Mutating a minibinder against a Tulasnella cupredoxin

The starting design is a helical minibinder of 67 residues, modelled against loops on the surface of a cupredoxin from Tulasnella calospora MUT 4182. The structures and binding effects described here are all computed estimates that experiments would have to confirm.

Target sequence: MLFTTLLAPLALLALPFTEAKYRSKTHEVVVGGAAGLVYTPNVVYAQPGDYVRFHFQFKNHTVTQSSFDYPCTPLKGGFTSGFKPVAPDAKKSPTFKIKVHDTNVIWAHCEQVDHCPSGMVFAVNPPRRGNTFWKFLQKAKALAYDDYRKRSEIDEEPEEVSDIEERDINSRITGKAVDSESEE

Starting binder sequence: MTAAELFEDDNSPVLAGLSPEQKARVKEWGRRQRRRFAEQGRPALFEESAQPFAAFSAEEAYRLIFD

Structure prediction before any mutation:
């Protein structure tokens, strides 16, 4: 009895299918809208040459690059969309697009008052260990709790005012420091 | 119209017809954002980002900022 192996089909399959080329993708992200103060999805895994396109929906949002250590602070020299206000019944969605140049992580947040401390953060290619997206999200949310606690502690102490404008605003200015900025 | 005029002038599209308390909130928000963008070296971006608010009624703009 001759038992012939069918090796020929395997060799034919290997040759023609190894030539497929990667084509750049555009990853679509919804900013706000019915989901609330979130990016949907809030994590994207992308290859160099890919794009991420943000579609702004109801309310007022940004996509603003940040560092891992300061989730709610714009990264110096980083990208931002600026504010994109959108009515609940808007017929068109403003967009903002970034190009992914490598596999390094990109961190981002919404600069609108209270949005980042509410957890409105985003990442491209976050690592599975170390500086994870979950840690980034928790760091952003901790700023809301810390700011609340510091505000309560400061109320009874008048602060002398070499920089009155920052203290008068009672703002957690998300562009510089979403931290313990004093009251207005 | 500059961003300052938009968020400071009581008769601007984003302030006209708001209550005194609402106007004060919008003005404070506008000053805070203008200062923040200036501190980041991006004052021109705030000017550009402010312009779309002029397309809304004052009540709509208020909800977009605070709601």
């Amino acid at each position: 009895m001759l038992f012939t192996t069918l090796l020929a089909p395997l060799a034919l399959l290997a040759l023609p299918f190894t030539e497929a080329k990667y084509r750049s993708k555009t990853h679509e992200v919804v900013v706000g809208g019915a989901a609330g103060l979130v990016y949907t999805p809030n994590v994207v895994y992308a290859q160099p040459g890919d794009y991420v396109r943000f579609h702004f929906q109801f309310k007022n949002h940004t996509v603003t690059q940040s560092s891992f250590d300061y989730p709610c602070t714009p990264l110096k020299g980083g990208f931002t969309s600026g504010f994109k206000p959108v009515a609940p019944d808007a017929k068109k969605s403003p967009t903002f697009k970034i190009k992914v140049h490598d596999t390094n992580v990109i961190w981002a947040h919404c600069e609108q008052v209270d949005h980042c401390p509410s957890g409105m953060v985003f990442a491209v290619n976050p690592p599975r260990r170390g500086n994870t997206f979950w840690k980034f999200l928790q760091k952003a949310k901790a700023l809301a709790y810390d700011d609340y606690r510091k505000r309560s502690e400061i109320d009874e102490e008048p602060e002398e005012v070499s920089d009155i404008e920052e203290r008068d605003i009672n703002s957690r200015i998300t562009g510089k420091a979403v931290d313990s900025e004093s009251e207005e | 119209m500059t961003a300052a005029e938009l968020f400071e002038d009581d008769n601007s599209p984003v302030l006209a017809g708001l209550s005194p308390e609402q106007k004060a909130r919008v003005k404070e928000w506008g000053r805070r954002q203008r200062r923040r963008f200036a501190e980041q070296g991006r004052p021109a971006l705030f000017e550009e980002s402010a312009q779309p608010f002029a397309a809304f009624s004052a009540e709509e703009a208020y909800r977009l900022i605070f709601d």

Binder residues W29, Q33 and F37 from helix 2, with S49 and F53 from helix 3, gather around target F83. Beside them, binder P52, F53 and F56 lie against target P85. On one flank, binder R36 and R42 form salt bridges with target E111. On the other, L64 in helix 4 rests on target F58 and K59. Each mutant is made from the running best, initially this design, and compared with it.

Could R36A+D67S weaken the interaction with the target? Yes, it likely weakens it greatly. Binder R36, in helix 2, pairs with target E111, and alanine has neither the charge nor the reach to do so. Binder D67, at the chain's end, hydrogen-bonds through its backbone to target K59, which serine could in principle still do. The mutant has no reliably modelled placement, and neither substitution can be blamed alone.

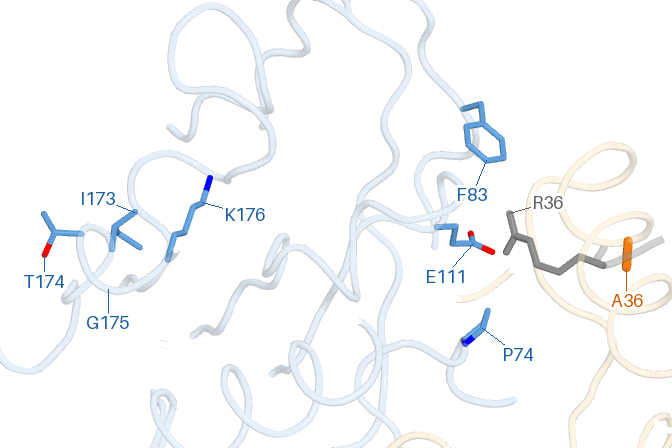
R36A near target P74, F83 and E111, with the old side chain gray, the new one orange and target residues blue. Here and below, any dashes link polar atoms that lie close in one sampled model; the text follows the consensus of the predictions, so the two can differ.

What is the expected outcome of F56Q? Binding is likely much impaired. Binder F56, in the loop after helix 3, covers target P85 and A87, and with glutamine there the model finds no dependable binding position. A polar amide is probably a poor replacement for an aromatic ring on this nonpolar patch.

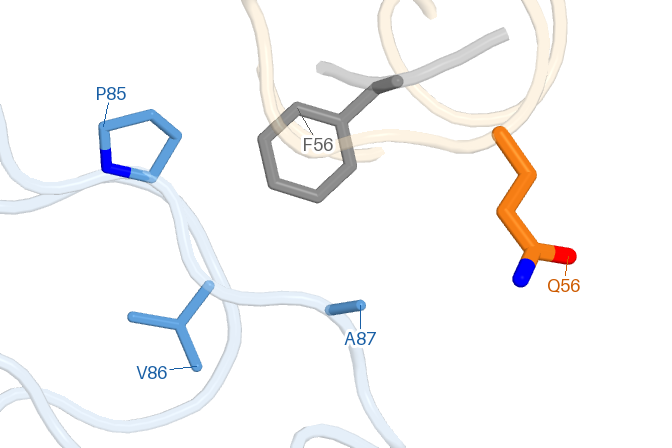
F56Q laid onto the earlier design's pose, beside target P85, V86 and A87.

Would R42F strengthen the binder's grip? No, it is predicted to weaken it sharply. From the loop between helices 2 and 3, binder R42 lies against target T80 and pairs with target E111. The mutant cannot be placed with any certainty. A rigid, uncharged ring may be ill suited to a site that accommodates a flexible, positive side chain.

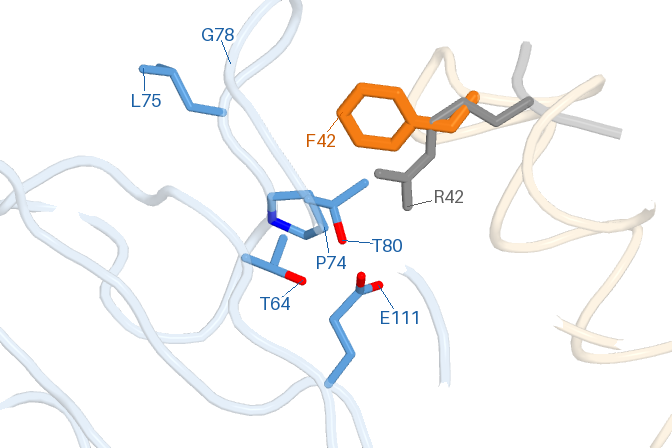
R42F near target P74, G78, T80 and E111.

Someone claims that S49L binds better than the running best; should we agree? No, it is computed to bind far worse. Binder S49 sits against target G82 and F83 and hydrogen-bonds to the F83 backbone. No convincing complex emerges with leucine, which lacks the hydroxyl and is probably too bulky for so close an approach.

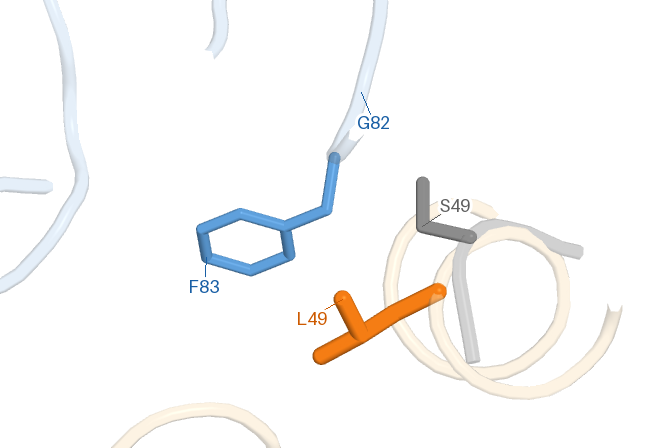
S49L laid onto the earlier design's pose, beside target G82 and F83.

Would F53V make the binder better? Probably not; it looks far worse. The ring of binder F53 spans target N60, F83 and P85, whereas the valine mutant has no trustworthy docked structure. Valine may be too short to fill that space, and it is also a poor helix former.

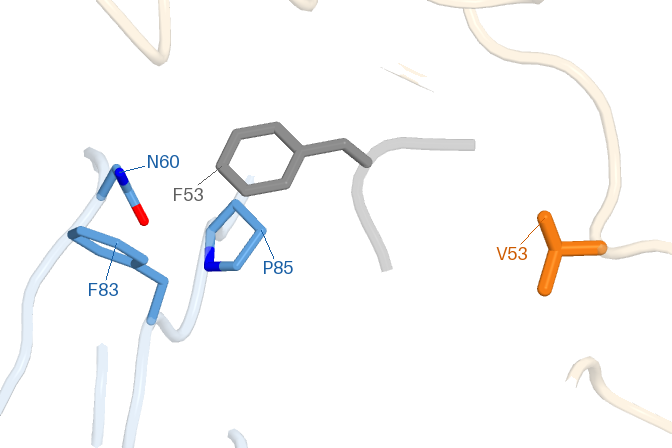
F53V laid onto the earlier design's pose, with target N60, F83 and P85.

Could P52Q weaken the interaction? Unlikely; it should strengthen it. Binder P52, in helix 3, simply rests on target P85. Glutamine keeps that contact and adds a hydrogen bond to the backbone of target F83. The binder also shifts, so that its R42 bonds to the backbone of target G78 while its S49 leaves target G82. The new bonds plausibly help, as may removing a proline from a helix. P52Q is carried forward as the running best.

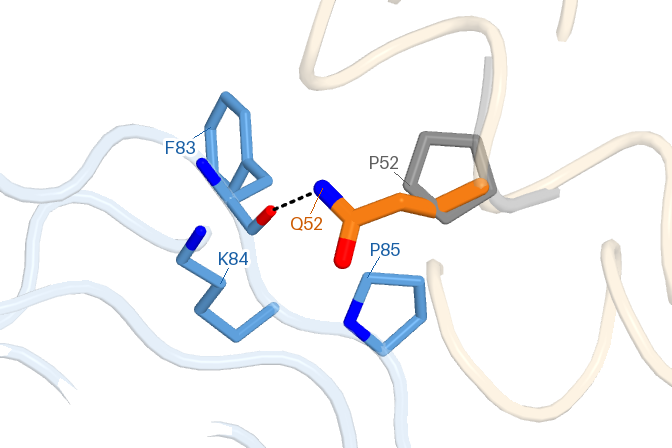
P52Q beside target F83, K84 and P85.

How is Q52M+D67Q expected to compare? It is likely comparable to the running best. Methionine at binder position 52 gives up the bond to target F83 but lies along target K84, P85 and P94. The backbone bond from binder position 67 moves from target K59 to H115. Other changes include a new salt bridge from binder E48 to target K84 and the loss of a hydrogen bond from binder W29 to target Q112. Gains and losses may cancel, and the pair is not kept.

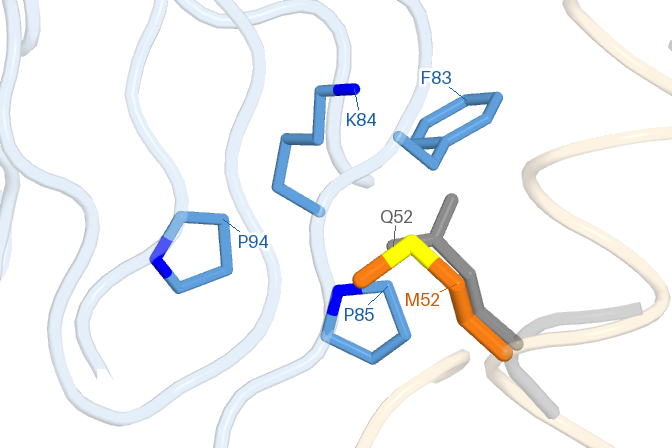
Q52M with target F83, K84, P85 and P94, the old binder laid onto the new pose.

Would L64M tighten the grip? No, the modelled grip weakens. Binder L64 packs against target F58 and K59, while methionine lies against target P85 and V86 instead. Both side chains are hydrophobic, so leucine's branched shape may be what holds helix 4 at the better site.

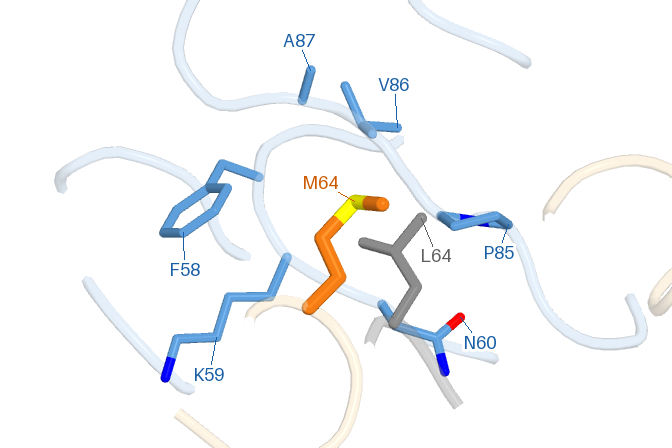
L64M among target F58, K59, P85 and V86.

Is it fair to call L45Y+F53Y a better binder? No, it is predicted to be much worse. In helix 3, binder L45 now lies against target G82, and binder F53 still spans target N60, F83 and P85. With both tyrosines, the model settles on no credible arrangement. A large ring at 45 could crowd the target's backbone, or a hydroxyl at 53 could be buried without a partner; this mutant cannot separate the two.

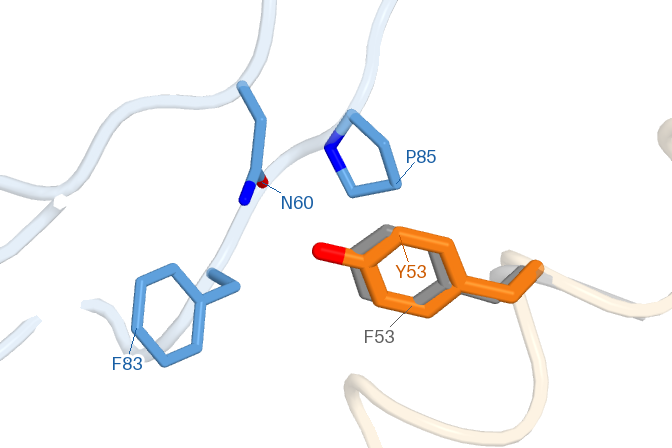
F53Y laid onto the earlier design's pose, with target N60, F83 and P85.

Would L64Q improve the binder? Probably not; it looks far worse. Glutamine retains contact with target K59, reaches N60 and P85, and hydrogen-bonds to the V86 backbone. However, it leaves target F58, and binder W29 loses its bond to target Q112. The new hydrogen bond apparently cannot repay the lost hydrophobic packing.

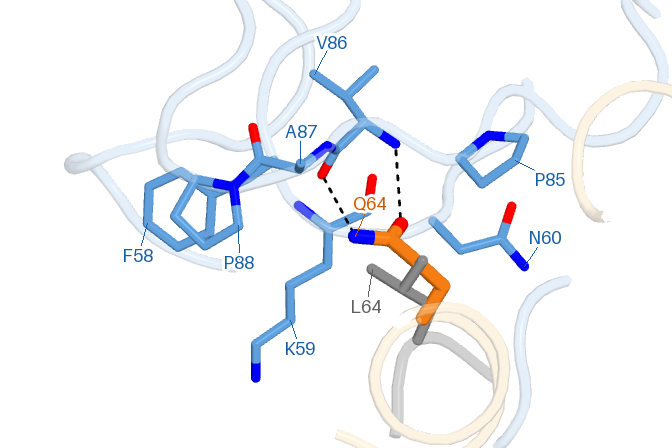
L64Q among target F58, K59, N60, P85 and V86.

Could Q33L weaken the interaction? Yes, a large loss is expected. Leucine at this helix 2 position packs on target F83 just as glutamine does, but two hydrogen bonds disappear elsewhere: binder W29 to target Q112, and binder Q52 to the target F83 backbone. Glutamine may help position its neighbours, though the contacts do not fully explain so large a drop.

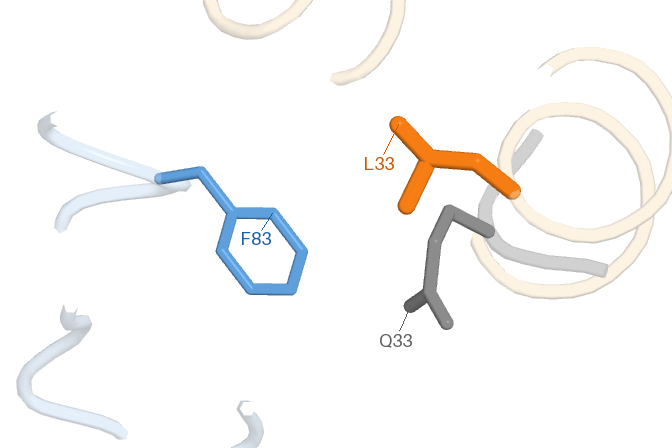
Q33L beside target F83.

What should we expect of R42K+F53I? Binding is likely about equal to that of the running best. Lysine loses the bond from binder R42 to the target G78 backbone and only grazes target G78 and T80. Isoleucine keeps target P85 but gives up N60 and F83. Binder R36 and F56 gain contacts with target P74 and V86 respectively, while binder W29 and Q52 lose their hydrogen bonds. The contacts leave it unclear why this costs so little, but in this setting neither arginine at 42 nor a ring at 53 seems essential. The pair is not kept.

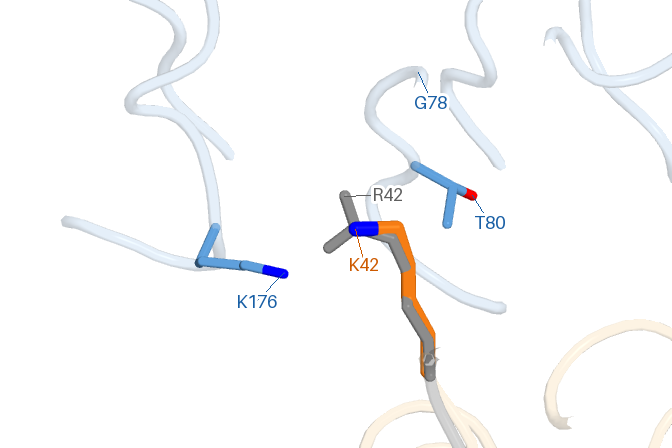
R42K with target G78, T80 and K176, the old binder laid onto the new pose.

Would L64G strengthen the hold on the target? No, it is computed to weaken it severely. Glycine has no side chain to lay against target F58 and K59 and merely brushes target N60. Binder Q52 also loses its bond to target F83. All three replacements at binder position 64 abandon target F58, which suggests that this contact is an anchor.

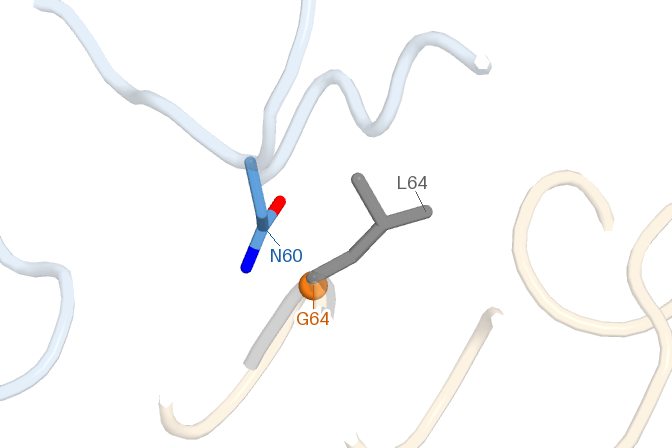
L64G near target N60, the old binder laid onto the new pose.

Should we accept the claim that F37M binds better? No, its predicted binding is far worse. Methionine in helix 2 touches the same target residues as binder F37, namely G82 and F83. Binder S49 regains target G82, but binder R42 loses its bond to the target G78 backbone. A flat, rigid ring may support this part of the interface better than a flexible chain can.

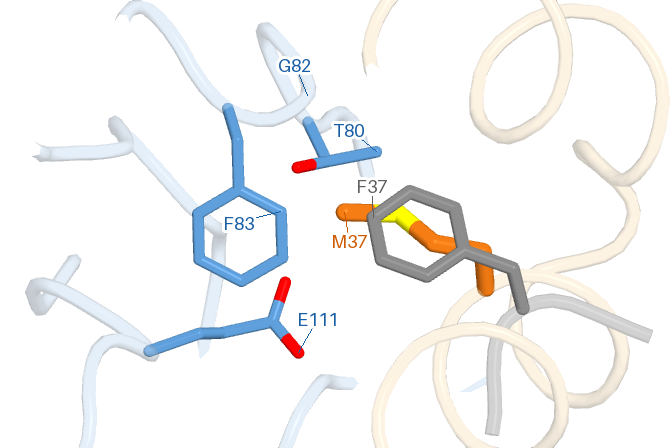
F37M with target T80, G82, F83 and E111.

Would R36Q+Q40N make the binder better? Probably, yes. In helix 2, binder R36 has a salt bridge to target E111, and binder Q40 hydrogen-bonds to E111 and packs on target P74. The shorter replacements withdraw: Q36 only skims target E111, and N40 only skims target P74 and K76. Meanwhile binder F37 gains contact with E111. Exposed polar pairs can be worth little because they compete with water, and this closer packing may matter more. Neither substitution can take sole credit, and both join the running best.

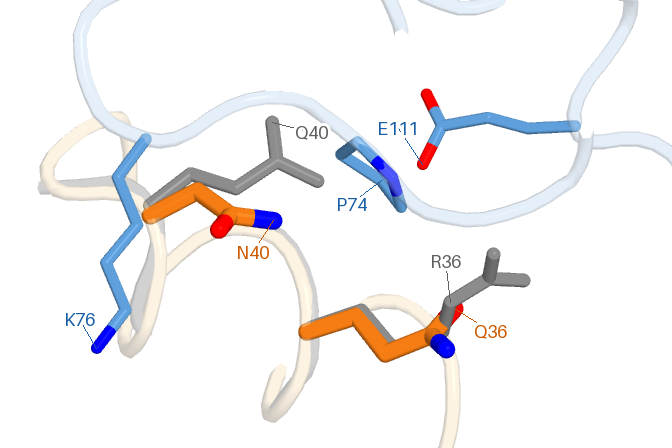
R36Q and Q40N with target P74, K76 and E111, the old binder laid onto the new pose.

Could I65L weaken the interaction? Unlikely; it should strengthen it. Binder position 65 keeps its backbone hydrogen bond to target Q112. Neighbouring binder F66 now packs on target V113, while binder F53 loses contact with target F83. Leucine suits a helix better than isoleucine does and may let helix 4 settle more favorably. I65L is kept.

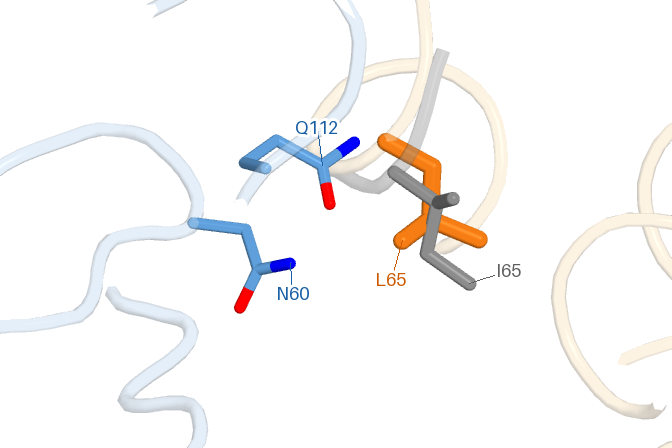
I65L near target N60 and Q112.

The overall best is R36Q+Q40N+P52Q+I65L. It is predicted to bind far better than the starting design, with a confidently modelled interface.

Final binder sequence: MTAAELFEDDNSPVLAGLSPEQKARVKEWGRRQRRQFAENGRPALFEESAQQFAAFSAEEAYRLLFD

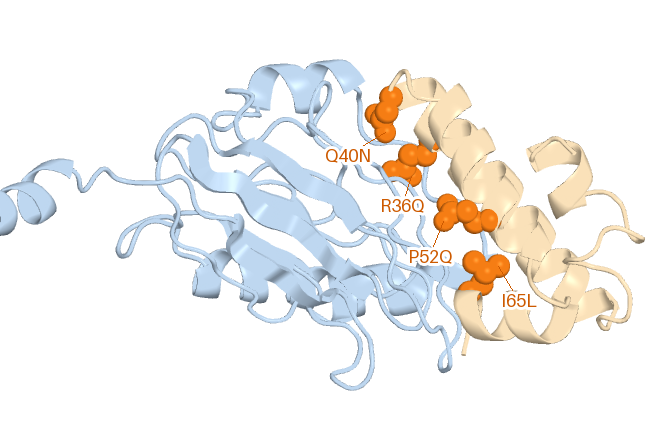
The whole final complex, with the target pale blue, the binder pale orange and side chains that differ from the start as orange spheres.

The predictions favor a binder that surrounds target F83, here using W29, Q33, F37 and F46, and hydrogen-bonds to its backbone through a small S49 and a longer Q52. They favor nonpolar cover for target P85 from binder positions 53 and 56, and leucine at 64 against target F58 and K59. Leucine at 65 is preferred to isoleucine, with binder F66 reaching target V113. Near target G78 and T80, binder position 42 appears to suit a flexible, positive side chain, while the shorter, neutral pair Q36 and N40 does well without a salt bridge to target E111.

The predictions argue against bulk at binder position 49, a ring at 42, a polar side chain at 56, valine at 53, and replacing Q33 with leucine or F37 with methionine. They also disfavor every tested change that takes binder position 64 away from target F58, even one that adds a hydrogen bond.